# Shaping a minibinder against a putative Se/S carrier protein

The target: MNDAYLMISFENTHSAIQTERLLEPHFKVATMPTLRTVTQSCGISLRLAAEDYELARKMVAESGLSPEMYAIYLVDSNKNVLELSK

The starting binder: NTFDEEIRRFRRELNYLSPRMSKGARAVFRIVFDRVPEEARSASDADRKELIDWMKKIRKIAKKFAAKQ

Predicted starting complex, target first:
């Protein structure tokens, strides 16, 4: 059974790259194409394990990145999406 | 009160849907549901209505994550 995962989307590529560098030392982070159901974002998103949500959310919130620049989603293998609190 | 009943409905829905979700989805939905009582304690009456509407929306999404197809 494929597990659900966390996707973090961004308004621009610079924010995605900066956030990837922030999170890589602490989590298993992969890039992925942003899902079509998510608008207002660049085509690159970050994928993390769903279980990393609380710690990753906190780290990004404390990084100084403006809340308008990113969004966090839970995604399952059927591409169902839940937007999560930042 | 009615607000407490909606919170209890969420708890029952989680117990029903959770075994039907993948492991990662269960973990995240538990976090979402566990935050509701904390938000409720500080909520004004107007904010409670918004929380109820939000809970109904989350329940619909949770059913999709628990669906076989």
């Amino acid at each position: 059974m494929n597990d659900a995962y966390l996707m973090i989307s961004f308004e621009n590529t610079h924010s995605a790259i900066q956030t990837e560098r922030l999170l890589e030392p602490h989590f298993k982070v992969a890039t992925m194409p942003t899902l079509r159901t998510v608008t207002q974002s660049c085509g690159i998103s970050l994928r993390l394990a769903a279980e990393d949500y609380e710690l990753a959310r906190k780290m990004v919130a404390e990084s100084g990145l403006s809340p308008e620049m990113y969004a966090i989603y839970l995604v399952d293998s059927n591409k169902n999406v839940l937007e999560l609190s930042k | 009160n009615t607000f407490d009943e909606e919170i209890r409905r969420f708890r029952r829905e989680l117990n029903y849907l959770s075994p039907r979700m993948s492991k990662g989805a269960r973990a995240v939905f538990r976090i979402v549901f566990d935050r509701v009582p904390e938000e409720a304690r500080s909520a004004s009456d107007a904010d409670r209505k918004e929380l109820i509407d939000w809970m109904k929306k989350i329940r619909k999404i949770a059913k999709k994550f628990a669906a076989k197809q």

Our target was a putative Se/S carrier protein-like domain-containing protein from Oscillospiraceae, possibly a single domain of it, and our binder was a helical miniprotein of 69 residues. Every structure here was computed, and every effect on binding was predicted from those structures rather than measured.

Let's begin with the site. From the binder's second helix, V28 sat against target A50, Y53, L74 and L84, while F29 met target L74 and L82. From its third helix, F65 lay across the target's strands, with I61 nearby on target L82. At the edges, binder S22 and G24 hydrogen-bonded to target D3, and binder R35 formed a salt bridge with target E54. Each round made substitutions in the running best and was judged against it.

## Round 1: Positions 23, 28 and 29

Changing K to R at position 23, V to M at position 28 and F to W at position 29 was predicted to be highly detrimental to binding. No reliable complex emerged. Binder K23 had only grazed the target, but V28 and F29 had rested on its hydrophobic patch. Larger side chains may have crowded that patch, though we can't separate the three effects.

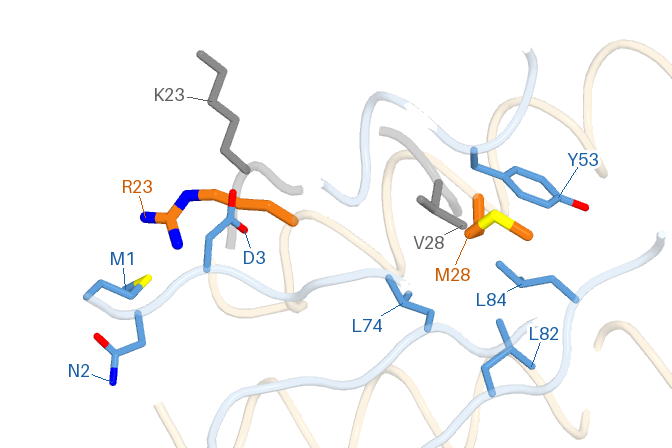
V to M at position 28 and K to R at position 23, overlaid on the earlier pose near target D3, Y53 and L74, with old side chains gray, new ones orange and target residues blue. The close-ups each come from a single predicted structure, whose polar contacts are dashed; the text counts only contacts that most of the models share.

## Round 2: Position 65

With F to V at position 65, predicted affinity dropped steeply. The ring had covered target L74, V75, D76, N80, V81 and L82, and the variant could not be placed with confidence. Valine is hydrophobic too, but was probably too short to span that surface.

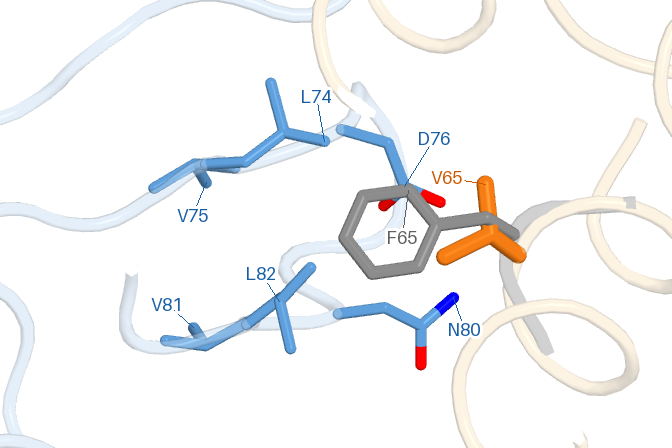
F to V at position 65, overlaid on the earlier pose beside target L74, D76, N80 and L82.

## Round 3: Positions 25, 35 and 65

Together, A to F at position 25, R to K at position 35 and F to Y at position 65 appeared very damaging to modelled binding. No convincing arrangement remained. Binder A25 had just brushed target D3, A4 and L74, perhaps leaving no room for a ring, and tyrosine added a hydroxyl to a packing side chain. Lysine kept the positive charge, but any of the three could have contributed.

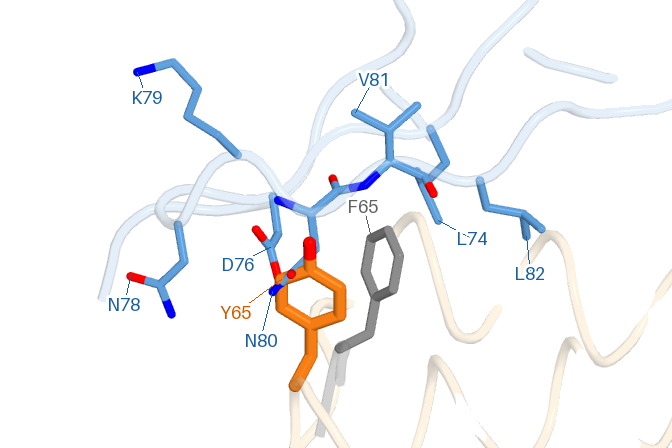
F to Y at position 65, overlaid on the earlier pose near target L74, D76, N80 and L82.

## Round 4: Positions 23 and 24

For K to R at position 23 with G to P at position 24, the model expected binding to fall. Binder R23 only grazed target M1. Proline, which has no backbone NH, gave up glycine's hydrogen bond to target D3 and leaned on target A4 and E51 instead. Binder S22 also stopped packing against target D3. The new packing may not have repaid those losses in this combination.

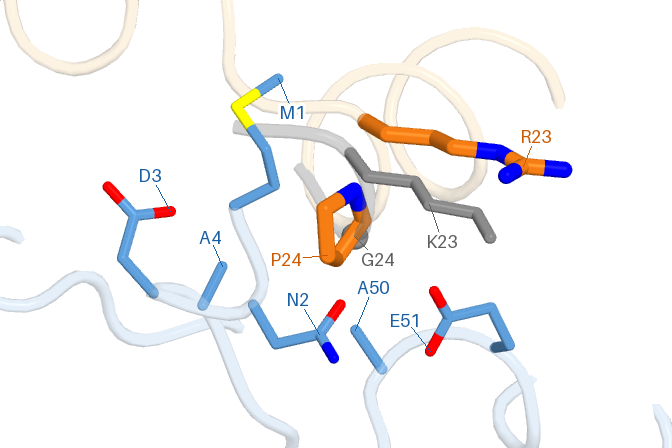
G to P at position 24 and K to R at position 23, near target M1, D3, A4 and E51.

## Round 5: Position 29

For binding to the target, F to I at position 29 was computed to be severely detrimental. The ring had met target L74 and L82, and without it the binder had no dependable placement. Apparently those leucines called for shape and reach as well as hydrophobicity.

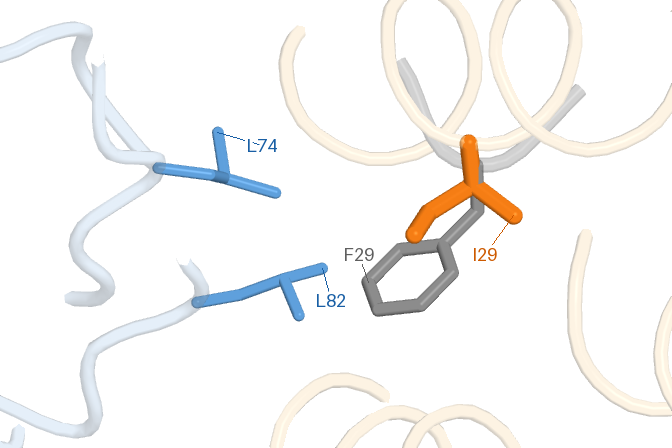
F to I at position 29, beside target L74 and L82.

## Round 6: Position 31

When we went from I to Q at position 31, predicted affinity plunged. Isoleucine had rested against target Y53, and the variant's binding mode was uncertain. A polar amide was presumably a poorer partner for that aromatic ring.

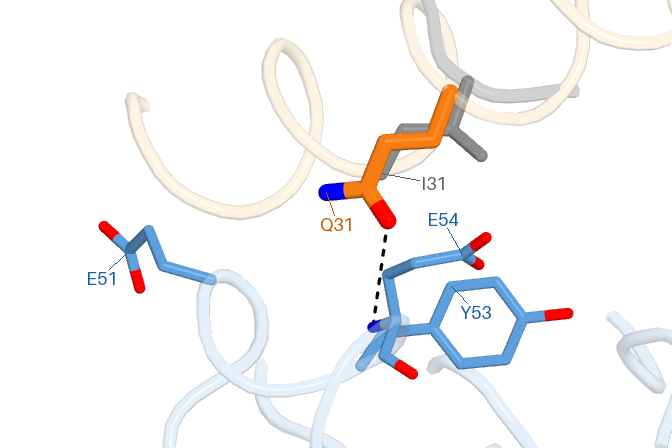
I to Q at position 31, near target E51, Y53 and E54.

## Round 7: Position 47

D to R at position 47 appeared beneficial to predicted binding, and the variant replaced the starting design as the running best. Neither side chain, on the third helix, made steady contact with the target, so the contacts don't explain the gain.

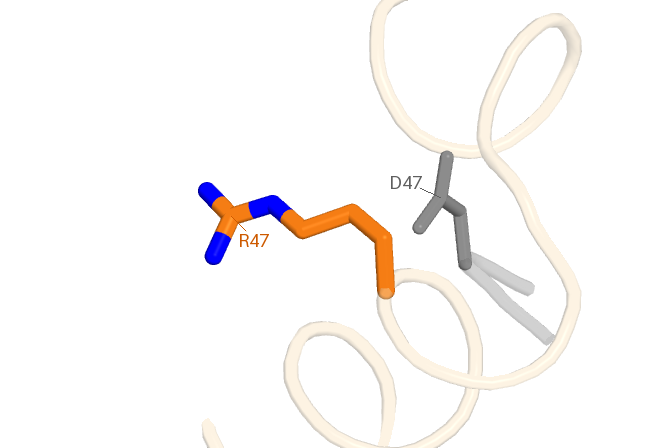
D to R at position 47, with no target residue close enough to draw.

## Round 8: Positions 24, 35 and 65

For G to P at position 24, R to D at position 35 and F to M at position 65, the model expected binding to rise, and all three were carried forward. Notice the charges: binder R35 had sat near the similarly positive target R57, whereas D35 formed a salt bridge with it. Binder P24 packed against target A4 and E51, binder A27 picked up target E51, and M65 kept part of the ring's footprint, target L74, D76 and N80. Turning repulsion into attraction is a tempting explanation, but that substitution was never tested alone.

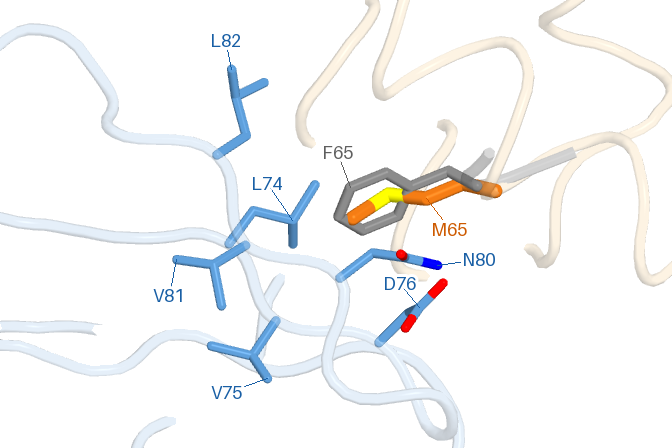
F to M at position 65, beside target L74, D76, N80 and L82.

## Round 9: Positions 24 and 58

P to H at position 24 with I to M at position 58 was predicted to be strongly detrimental to binding. The complex became too uncertain to interpret. Binder P24 had nestled against target A4 and E51, while I58 had only skimmed target L82. Histidine may have fitted poorly in proline's place, though methionine could share the blame.

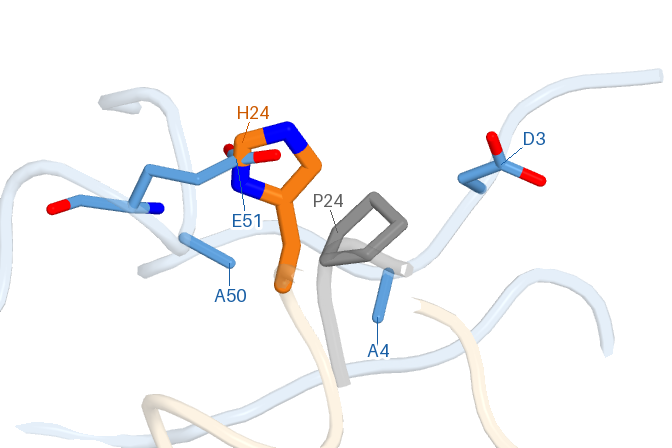
P to H at position 24, overlaid on the earlier pose near target A4 and E51.

## Round 10: Position 65

With M to S at position 65, computed affinity fell sharply. Methionine had reached target L74, D76 and N80, and serine yielded no trustworthy complex. As with valine, a short side chain probably left this surface uncovered.

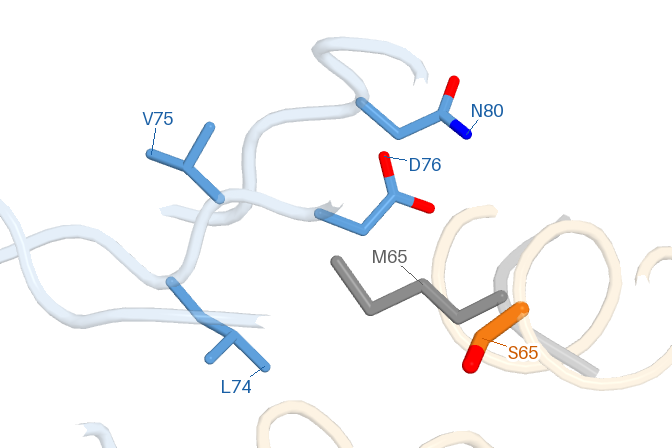
M to S at position 65, overlaid on the earlier pose beside target L74, D76 and N80.

## Round 11: Positions 25 and 31

A to M at position 25 with I to W at position 31 appeared very harmful to predicted binding. Binder A25 had lightly touched target A4, and I31 had lain against target Y53 and E54. Both substitutions added bulk, and no clear binding mode survived, which suggests crowding at one or both positions.

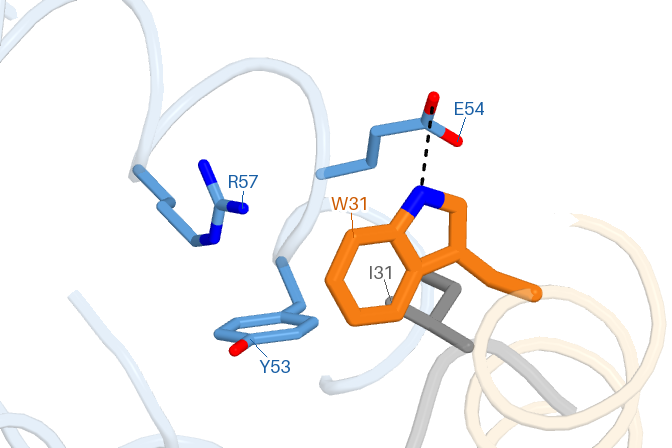
I to W at position 31, near target Y53, E54 and R57.

## Round 12: Positions 24 and 35

For P to H at position 24 and D to Y at position 35, the model expected binding to fall a long way. It could not settle on a complex. Histidine again replaced the proline lying against target A4 and E51, and neutral tyrosine could not keep the salt bridge to target R57. Either loss might have mattered.

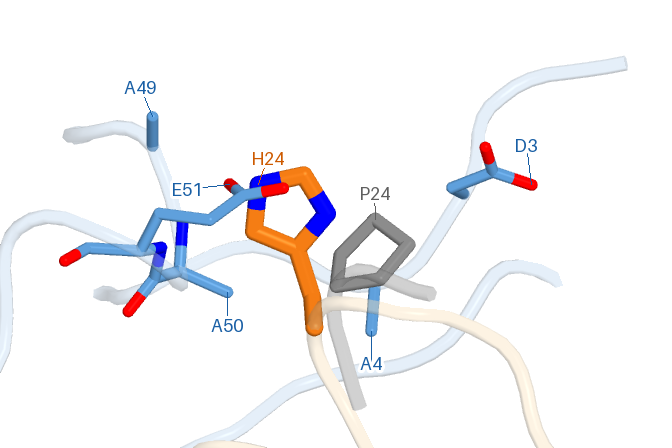
P to H at position 24, overlaid on the earlier pose near target D3, A4, A50 and E51.

## Round 13: Positions 22 and 27

For binding, S to F at position 22 with A to L at position 27 was computed to be highly detrimental. Binder S22, in a loop, had skimmed target D3 and A4, and A27 had sat against target E51. The variant had no reliable placement, perhaps because large, greasy side chains suited this acidic edge poorly.

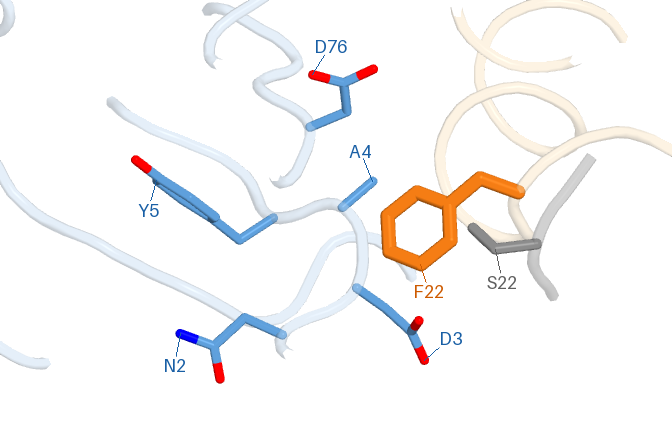
S to F at position 22, overlaid on the earlier pose near target N2, D3 and A4.

## Round 14: Positions 18 and 61

With S to V at position 18 and I to F at position 61, predicted affinity climbed, and both entered the running best. Position 18, on the first helix, made no steady contact before or after. Binder I61 had packed only against target L82, but F61 also reached L74, D76, N80 and V81, much of the surface F65 once covered.

Binder E39 gained a hydrogen bond to target S85, while binder P24, K64 and M65 lost packing against target A4, N80 and L74, respectively. The ring's broad coverage plausibly outweighed those losses, although valine may have contributed.

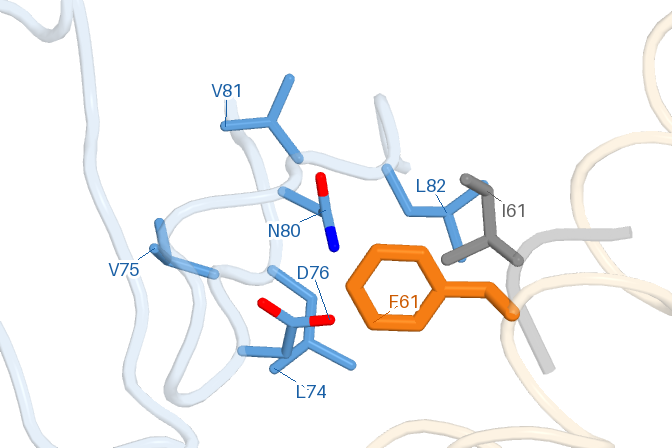
I to F at position 61, beside target L74, D76, N80, V81 and L82.

## Round 15: Positions 27 and 29

A to R at position 27 with F to L at position 29 appeared severely detrimental to modelled binding. Binder R27 traded packing against target E51 for a salt bridge with E54, and binder V32 gained target Y53 and L84. However, L29 kept target L74 but lost L82, and binder E39 lost its hydrogen bond to target S85. The new contacts, salt bridge included, seemingly did not make up the difference.

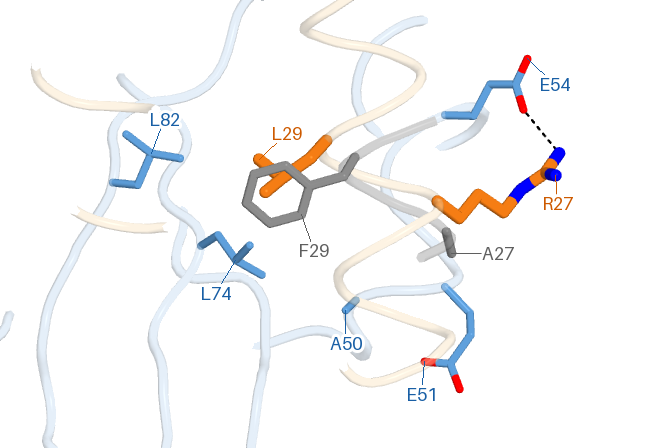
F to L at position 29 and A to R at position 27, near target E51, E54, L74 and L82.

## Round 16: Positions 25, 29 and 54

For A to T at position 25, F to L at position 29 and W to M at position 54, the model expected much weaker binding. No credible complex formed. Binder A25 had made no steady contact, but F29 had met target L74 and L82, and W54 had packed against target L84 and S85 while hydrogen-bonding to the backbone of E83. Removing both aromatic side chains likely took away too much support.

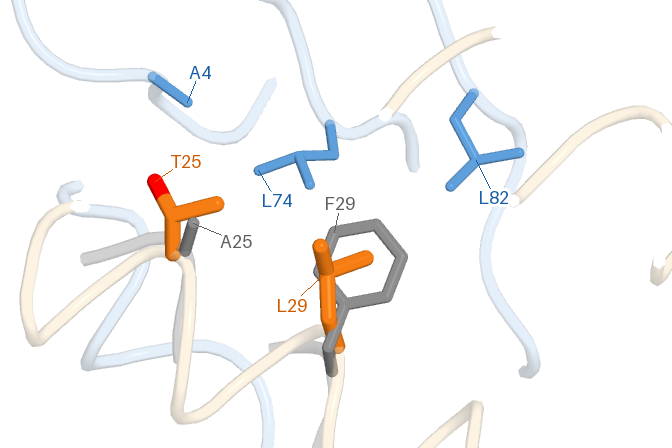
F to L at position 29 and A to T at position 25, near target A4, L74 and L82.

## What this target wants

The overall best came from round 14: NTFDEEIRRFRRELNYLVPRMSKPARAVFRIVFDDVPEEARSASDARRKELIDWMKKIRKFAKKMAAKQ

It carried V18, P24, D35, R47, F61 and M65, had a confidently modelled interface, and was predicted to bind far better than the start.

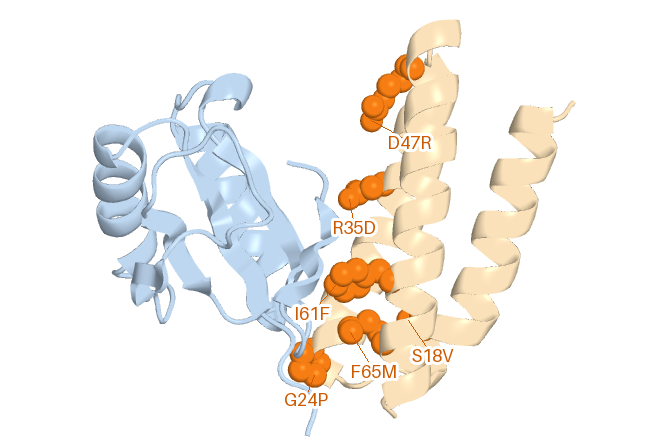
The final complex, with the target pale blue, the binder pale orange and side chains that differ from the start as orange spheres.

So what should we take home? The predictions favored hydrophobic coverage of target Y53, L74, L82 and L84, supplied by compact, branched binder residues at 28 and 31 and aromatics at 29, 54 and 61. Binder position 65 did best with a long or bulky nonpolar side chain, F or M. Single substitutions gave the clearest interface evidence, at 29, 31 and 65, while the rest was inferred from combinations.

Around that core, the favored design placed an acid at binder position 35, opposite target R57, and kept small residues at 22, 24, 25 and 27. The predictions argued against adding bulk at those small positions, making 31 polar, shortening 65 or giving up the ring at 29.